# Mutations at the interface of a minibinder and a Rhodococcus oxidoreductase

A lysine near the C-terminal end of the target offered a binder both a charged tip for a salt bridge and a hydrocarbon stem for packing. It lay beside a hydrophobic patch on a pyridine nucleotide-disulfide oxidoreductase from Rhodococcus, the target of a 94-residue minibinder. None of the binders was made or assayed; all structures and binding outcomes were computed.

Target sequence, possibly a single domain: MNDTADRLQALYDSTPDARLVLVEGELVLDVPEKSGDESQDDVAVVVVTRAALTERLQDAGGFSRAALEDFAPVVDDIAAKLGA

Starting binder: SIYDLIPYTLDVGSTELTGTFEFEGYEFTYTGTKNPKGFWPKDVRAVVSKDGKELPDLNEELDFFPEFRNEKELRNFVRRLIRYLVRRLLRLLQ

Here is the predicted structure of the unmutated complex.
Amino acid sequence: MNDTADRLQALYDSTPDARLVLVEGELVLDVPEKSGDESQDDVAVVVVTRAALTERLQDAGGFSRAALEDFAPVVDDIAAKLGA
Amino acid sequence: SIYDLIPYTLDVGSTELTGTFEFEGYEFTYTGTKNPKGFWPKDVRAVVSKDGKELPDLNEELDFFPEFRNEKELRNFVRRLIRYLVRRLLRLLQ
């Protein structure tokens, strides 16, 4: 059960401008072309962008589910600290 | 929230951003590496001092990968960072 790795997978599979944000303590995929700009007037907090994720995966030798699962605790830690 | 009332400074340079705030006599200095595209801290570090003396046991480093599209998002991030650092301080002082 790795819900965060699943969200990182969805982020990786999304568009280059996508990102994971916190909405009410939950990691949510934010795709700008899908929803427009009004959603960011709320308290959305950026945790990781697709660009940062792909850079991290490149440094780890490329994409793998194992790399996503290794990164998930780092994302969880950031989300907990910013969402508290 | 009451954390939104804490005044802070934020200086955005060419390669880093730097800011400060004070809470209960503790001075926090936070820095982040700026992404070349704008207001993006890459790695965030906070140093805590009191009465001019650094308190290394209270220092914090966070591994952030955000990319902010505008100043509003950056300010929102800074408010969340301040909230986190103050709540962390209160936990550590217990």

In the starting model, that lysine, target K81, paired with binder E60 and packed against binder L62 and Y84. Binder F64 covered target I78 and L82, and the loop after it reached target V46. The binder's helix stretched from a salt bridge with target R19 to hydrogen bonds with the backbone of target A84.

Each design was built from and compared with the best one so far, called the template. All mutations refer to the binder.

## The fifth strand and its adjoining loop

The F65H substitution was predicted to be roughly neutral with respect to affinity. In the binder's loop, F65 had only grazed target V47, and histidine made no lasting contact. The phenyl ring apparently had little packing to lose in this pose. The starting design remained the template.

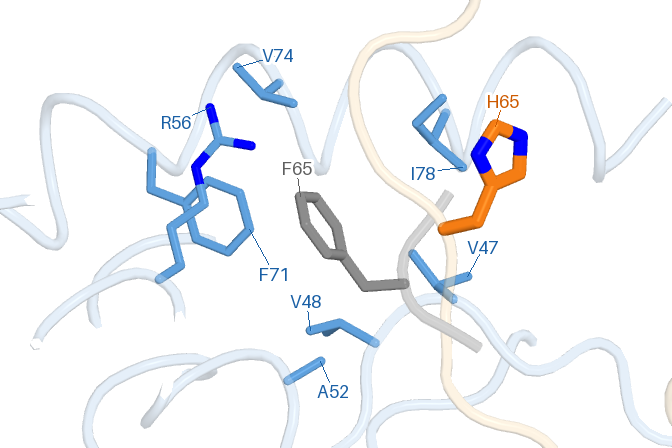
F65H near target V47, R56, F71 and I78, with the old side chain in gray, the new one in orange and target residues in blue. Dashes in these pictures mark polar contacts in a single prediction; the text goes by what most predictions agree on, which may be fewer bonds.

D63E was evaluated next, and the verdict was a predicted gain. On the binder's fifth strand, aspartate had lightly touched target R56, V74 and I78, whereas glutamate brushed only I78. The mutation kept the charge and added a methylene of reach, but these sparse contacts did not explain the improvement. D63E was carried forward.

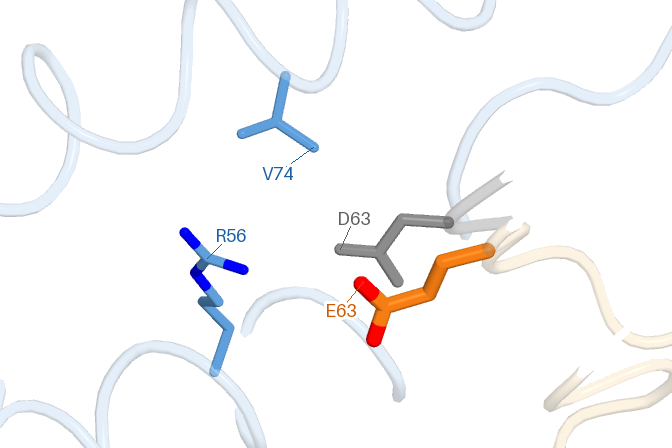
D63E beside target R56 and V74.

Introducing F64D+Y84K sharply lowered predicted binding. Binder F64 had rested on target I78 and L82, and helix residue Y84 on target K81; without them, the binder could not be placed reliably. An acid against hydrophobic side chains and a lysine beside another lysine were both plausible causes, and neither was isolated. The template was kept.

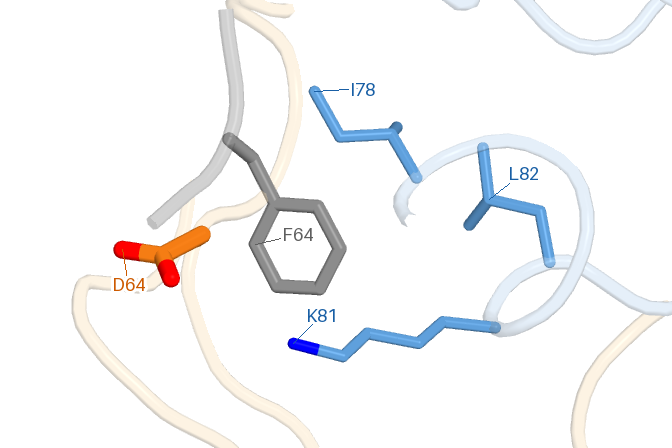
F64D with target I78, K81 and L82.

The W40N+P66L substitutions enhanced predicted affinity. Neither tryptophan nor asparagine at binder loop position 40 made steady contact with the target. At loop position 66, proline had packed against target V46, and leucine reached V47 as well. Elsewhere, binder K42 gained a salt bridge to target E55, binder F65 settled against target R56, and binder E67 formed a backbone hydrogen bond to target T49. Binder R83 lost a hydrogen bond to the backbone of target L82.

Replacing proline may have freed the loop to fit along the target's strand while supplying a larger hydrophobic group, although a contribution from W40N could not be excluded. Both mutations entered the template.

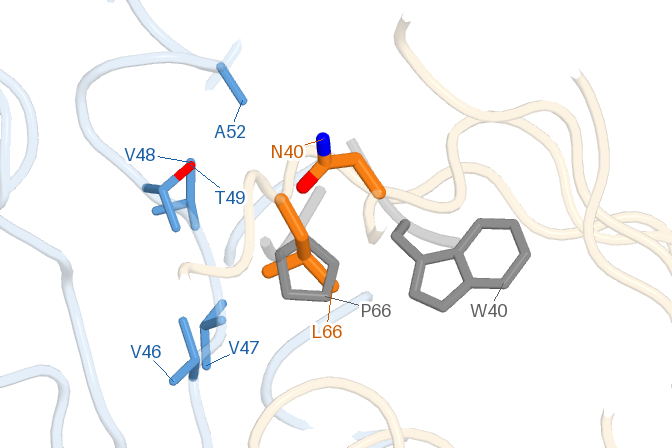
P66L and W40N, shown with target V46, V47, V48, T49 and A52.

## The helix, strand and loop around target R19 and K81

For E63D+E73T, the computed verdict was a large loss. Binder E63 had skimmed target I78, and helix residue E73 had formed a salt bridge with target R19. The variant had no dependable bound pose. Threonine could not supply that charge pair, but the design also undid the favorable D63E, so the damage could have come from both. Neither was retained.

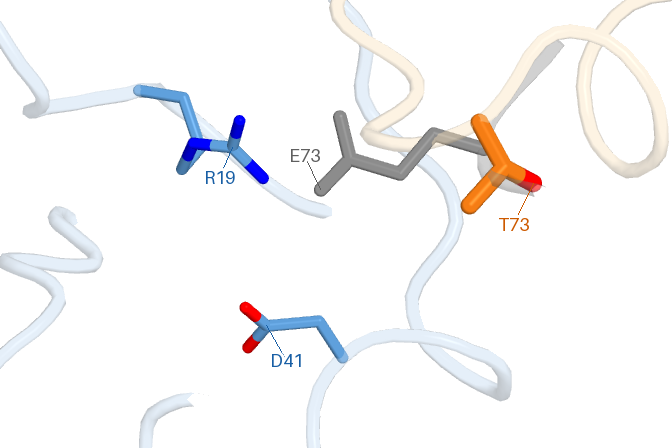
E73T near target R19 and D41, with the variant laid onto the earlier design's pose.

Introducing F64N+Y84S was predicted to weaken binding severely. Small polar groups replaced the rings that had covered target I78, L82 and K81, and again no convincing complex emerged. Because these replacements were uncharged, lost aromatic packing was a simpler explanation for both designs at this pair of positions than charge alone. The template stood.

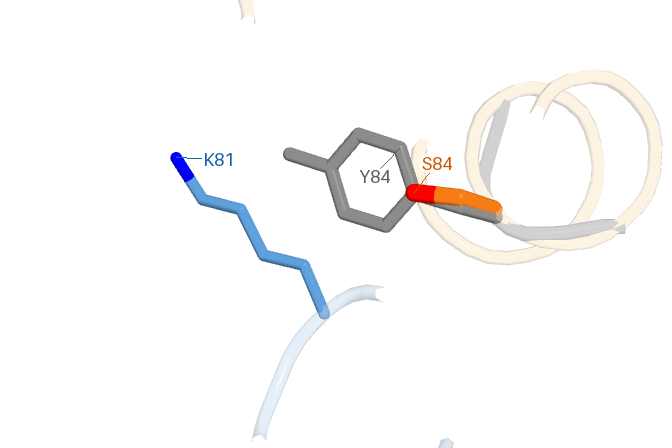
Y84S beside target K81, with the variant superimposed on the earlier design's pose.

The L62Y+F65L substitutions greatly reduced modelled affinity and were discarded. At strand position 62, tyrosine packed against target K81 as leucine had. Binder F65 by now lay against target R56, F71, V74 and I78, with a main-chain hydrogen bond to target T49. Leucine kept that bond and the F71 and I78 contacts, but exchanged R56 and V74 for target V48. Binder E67 also lost its hold on target T49 and A51.

New salt bridges, from binder E63 to target R56 and binder R69 to target D30, did not compensate. Leucine may have filled the pocket less well, though its effect was not separated from that of L62Y.

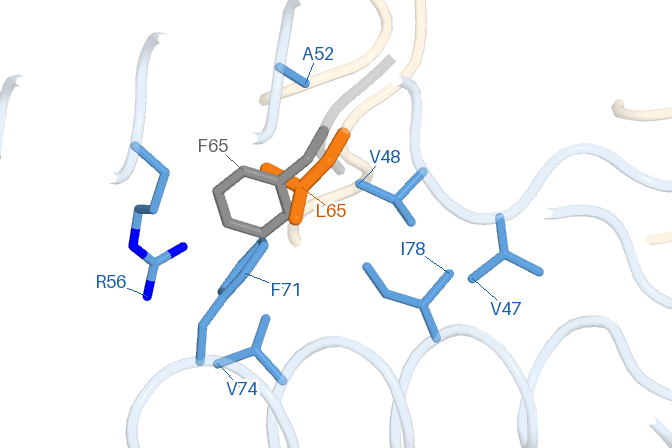
F65L among target V48, R56, F71, V74 and I78.

Evaluation of E73D+R87E, both in the helix, returned a large predicted loss. Aspartate kept the salt bridge to target R19, and position 87 remained in marginal contact with target A84. Binder E67 stopped packing against target A51, which hardly explained so large an effect. A shorter reach to R19, or an acid near the end of the target chain, might have contributed. The template was unchanged.

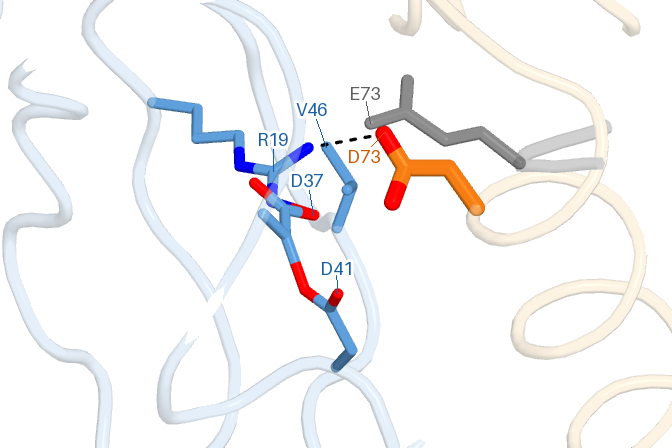
E73D with target R19, D37, D41 and V46.

Introducing R69I lowered computed binding drastically, and it was not kept. This loop arginine had packed against target P32 and paired with target D41, despite lying near the like charge of target R19. With isoleucine, the binder's placement became uncertain. A long, charged side chain probably suited these polar surroundings enough to outweigh any repulsion.

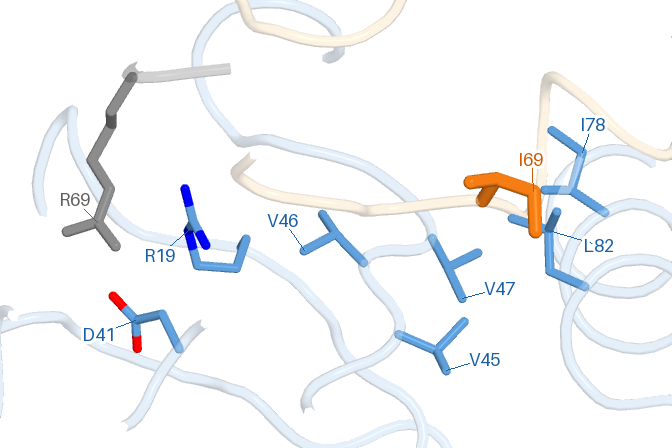
R69I near target R19, D41 and V46, with the variant overlaid on the earlier design's pose.

## Around target E55, L82 and A84

The N35R+E67H substitutions, both in loops, reduced predicted affinity. Binder N35 had scarcely reached target E55, whereas arginine formed a salt bridge with it. Histidine at 67 preserved the backbone hydrogen bond to target T49 and the packing against A51, and added packing against T49. Binder N76 also gained contact with target V43. However, binder K42 lost its bridge to E55, suggesting that the new pair merely displaced an existing one. The template was retained.

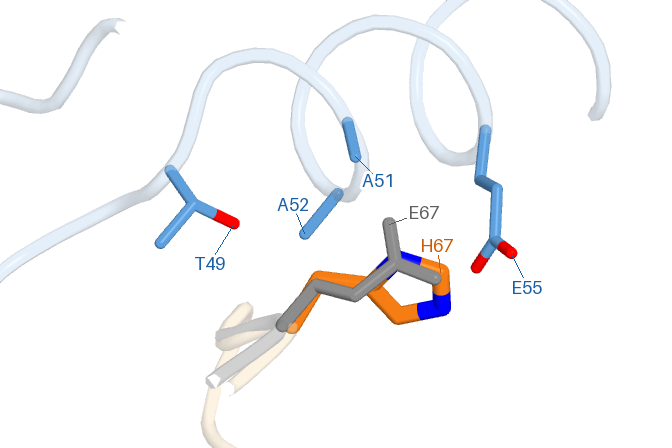
E67H beside target T49, A51, A52 and E55.

R83K was assessed alone, and the predicted verdict was neutral. The helix arginine had donated a hydrogen bond to the backbone of target A84, while lysine packed against that residue instead. Either long, positive side chain seemed acceptable there, and the template kept arginine.

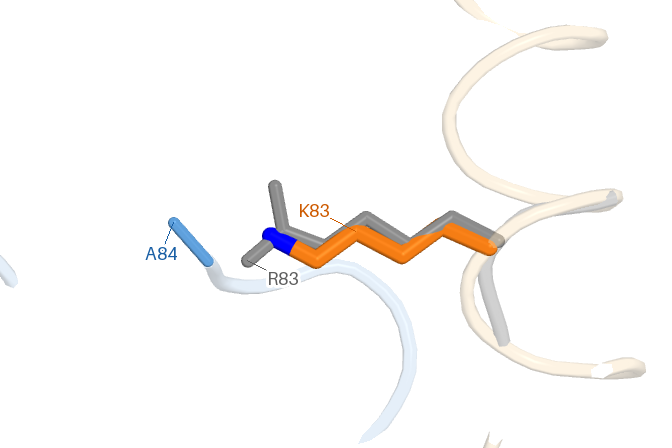
R83K next to target A84.

Introducing F64M+E67W caused a steep fall in expected binding. Where binder F64 had packed against target I78 and L82, methionine only grazed L82. Tryptophan maintained the contacts of position 67 with target T49 and A51. Binder K42 lost its bridge to target E55, and binder R80 its packing against target L82. Thinner coverage of the hydrophobic patch was a likely cause, but the bulky tryptophan could also have mattered. Both were dropped.

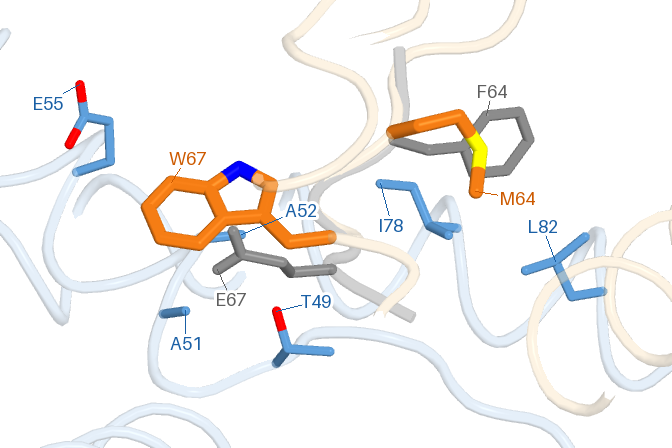
E67W and F64M with target T49, A51, E55, I78 and L82.

The F64M substitution alone also strongly reduced predicted affinity, showing that it was damaging without E67W. This time methionine reached both target I78 and L82, as phenylalanine had. Binder E67 lost its backbone hydrogen bond to target T49, while binder F65 gained packing against target V48 and binder R87 a hydrogen bond to target A84. A flexible thioether may have supported the neighboring loop less well than a flat, rigid ring. F64 stayed in the template.

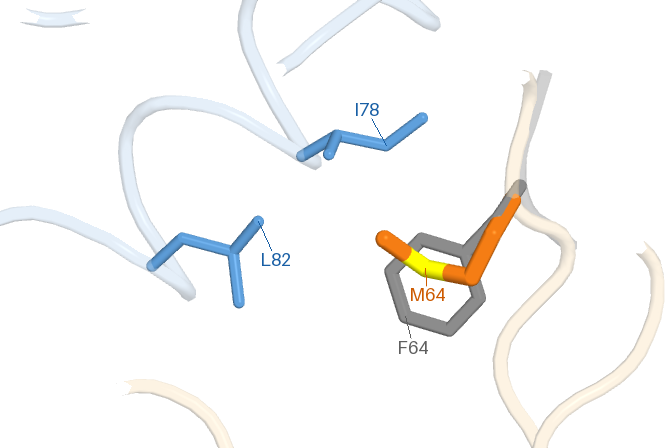
F64M against target I78 and L82.

For L62M+E67Q, the modelled verdict was a gain. Methionine touched target K81 more lightly than leucine had, and binder L66 lost contact with target V47. Glutamine at 67 kept the backbone bond to target T49 and the packing against A51, and added a hydrogen bond to target E55. Exchanging an acid for a neutral hydrogen-bond donor beside that glutamate plausibly helped, although E67Q was never examined alone. This design became the template.

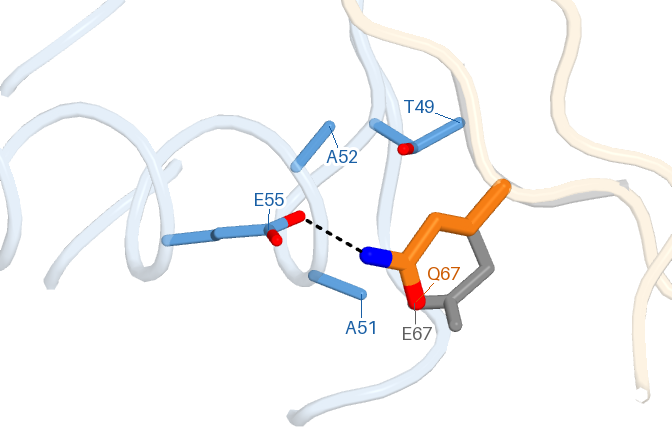
E67Q with target T49, A51, A52 and E55.

## The loop pocket and the length of the helix

Introducing F65Y+R87K lowered predicted binding. Tyrosine reproduced the phenylalanine's packing against target R56, F71, V74 and I78 and its main-chain bond to T49. Binder R87 had packed against target A84 in this template, but lysine made only glancing contact, and binder F68 came away from target V46. A hydroxyl in a largely nonpolar pocket or looser contact at the helix end could have been responsible. Neither mutation was adopted.

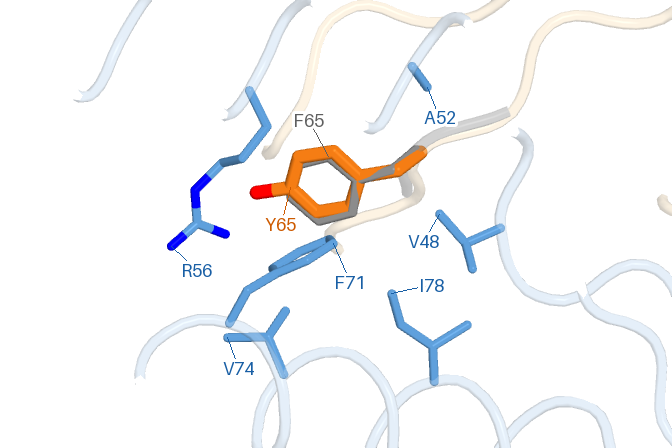
F65Y among target R56, F71, V74 and I78.

The G38K+R80A substitutions reduced computed affinity and were set aside. Loop position 38 had no stable target contact before or after. At helix position 80, alanine still touched target V45 and L82, though with much less surface to offer than arginine. Binder F68 lost target V46, while binder L66 regained target V47 and binder R83 bonded to the backbone of target L82. The contacts did not settle whether the smaller side chain or the loss of glycine's flexibility mattered more.

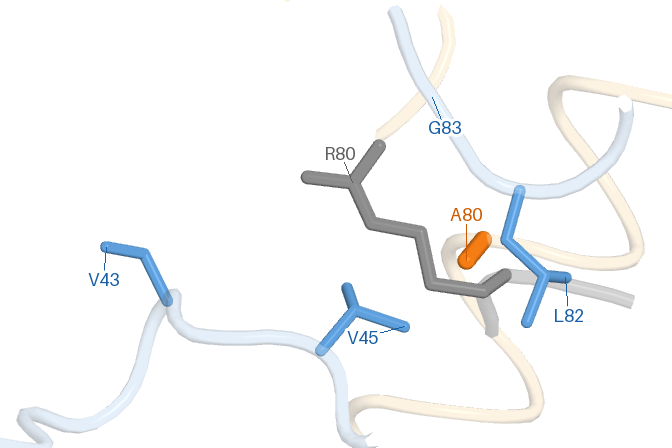
R80A with target V43, V45, L82 and G83.

R75E was scored as a predicted loss, leaving the template as it was. Neither residue at this helix position engaged the target steadily. Binder F65 lost contact with target V74, while binder L66 and R69 gained packing against target V47 and R19, respectively. No direct contact explained the result; the charge reversal may have acted through the binder's own structure or at a distance on the acidic target.

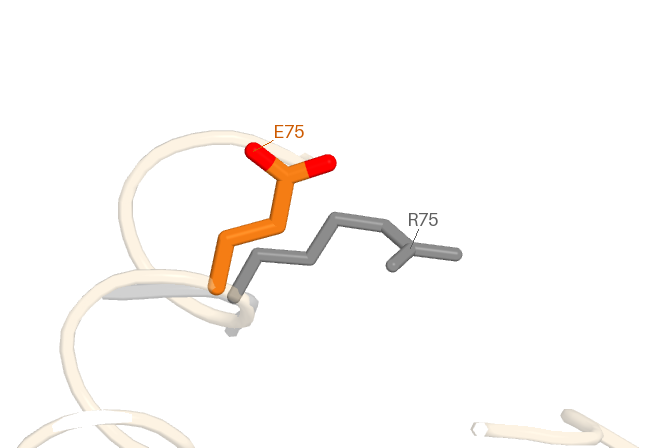
R75E, with no target residue close enough to be drawn.

## The whole interface

The best design overall was the one produced by L62M+E67Q. It carried W40N+L62M+D63E+P66L+E67Q relative to the start, was predicted to bind far better, and had a confidently modelled interface.

Final binder: SIYDLIPYTLDVGSTELTGTFEFEGYEFTYTGTKNPKGFNPKDVRAVVSKDGKELPDLNEEMEFFLQFRNEKELRNFVRRLIRYLVRRLLRLLQ

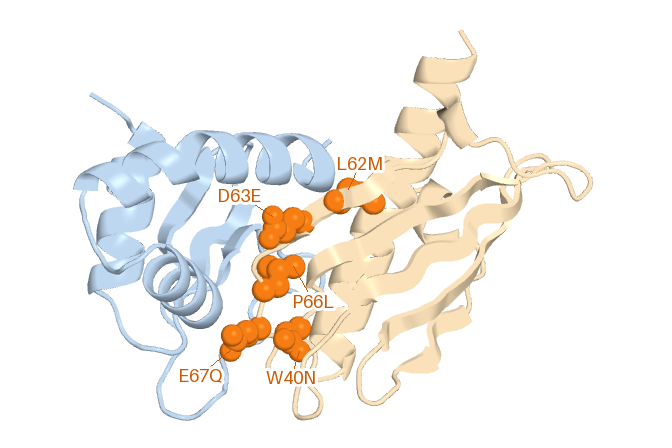
The final complex, with the target in pale blue, the binder in pale orange and side chains that differ from the start as orange spheres.

The predictions favored a hydrophobic center built on two binder phenylalanines: F64 over target I78 and L82, and F65 against target R56, F71, V74 and I78. The evidence was firmest for F64, where even methionine was costly. At 65, histidine was tolerated before the ring became engaged, and the later losses came from paired mutations. Binder F68, F77, R80 and Y84 extended the packing across target V45, V46, K81 and L82.

In the binder's strand and loop, the models preferred glutamate over aspartate at 63, leucine at 66 against the target's valines, and glutamine at 67 beside target E55, with backbone hydrogen bonds to target T49 intact. The leucine and glutamine each arrived with a second mutation. Around this center, the favored design placed complementary charges: binder K42, E60, K72 and E73 opposite target E55, K81, D42 and R19, respectively. Long basic residues at binder 83 and 87 met target A84, with lysine serving about as well as arginine at 83.

The predictions argued against small polar or charged replacements for the binder's F64 and Y84 pair, isoleucine in place of R69, and an acid in place of R75. Designs that shortened binder E73 or R80 alongside another mutation also fared worse. Added salt bridges did not ensure better predicted binding when existing packing or charge pairs were lost.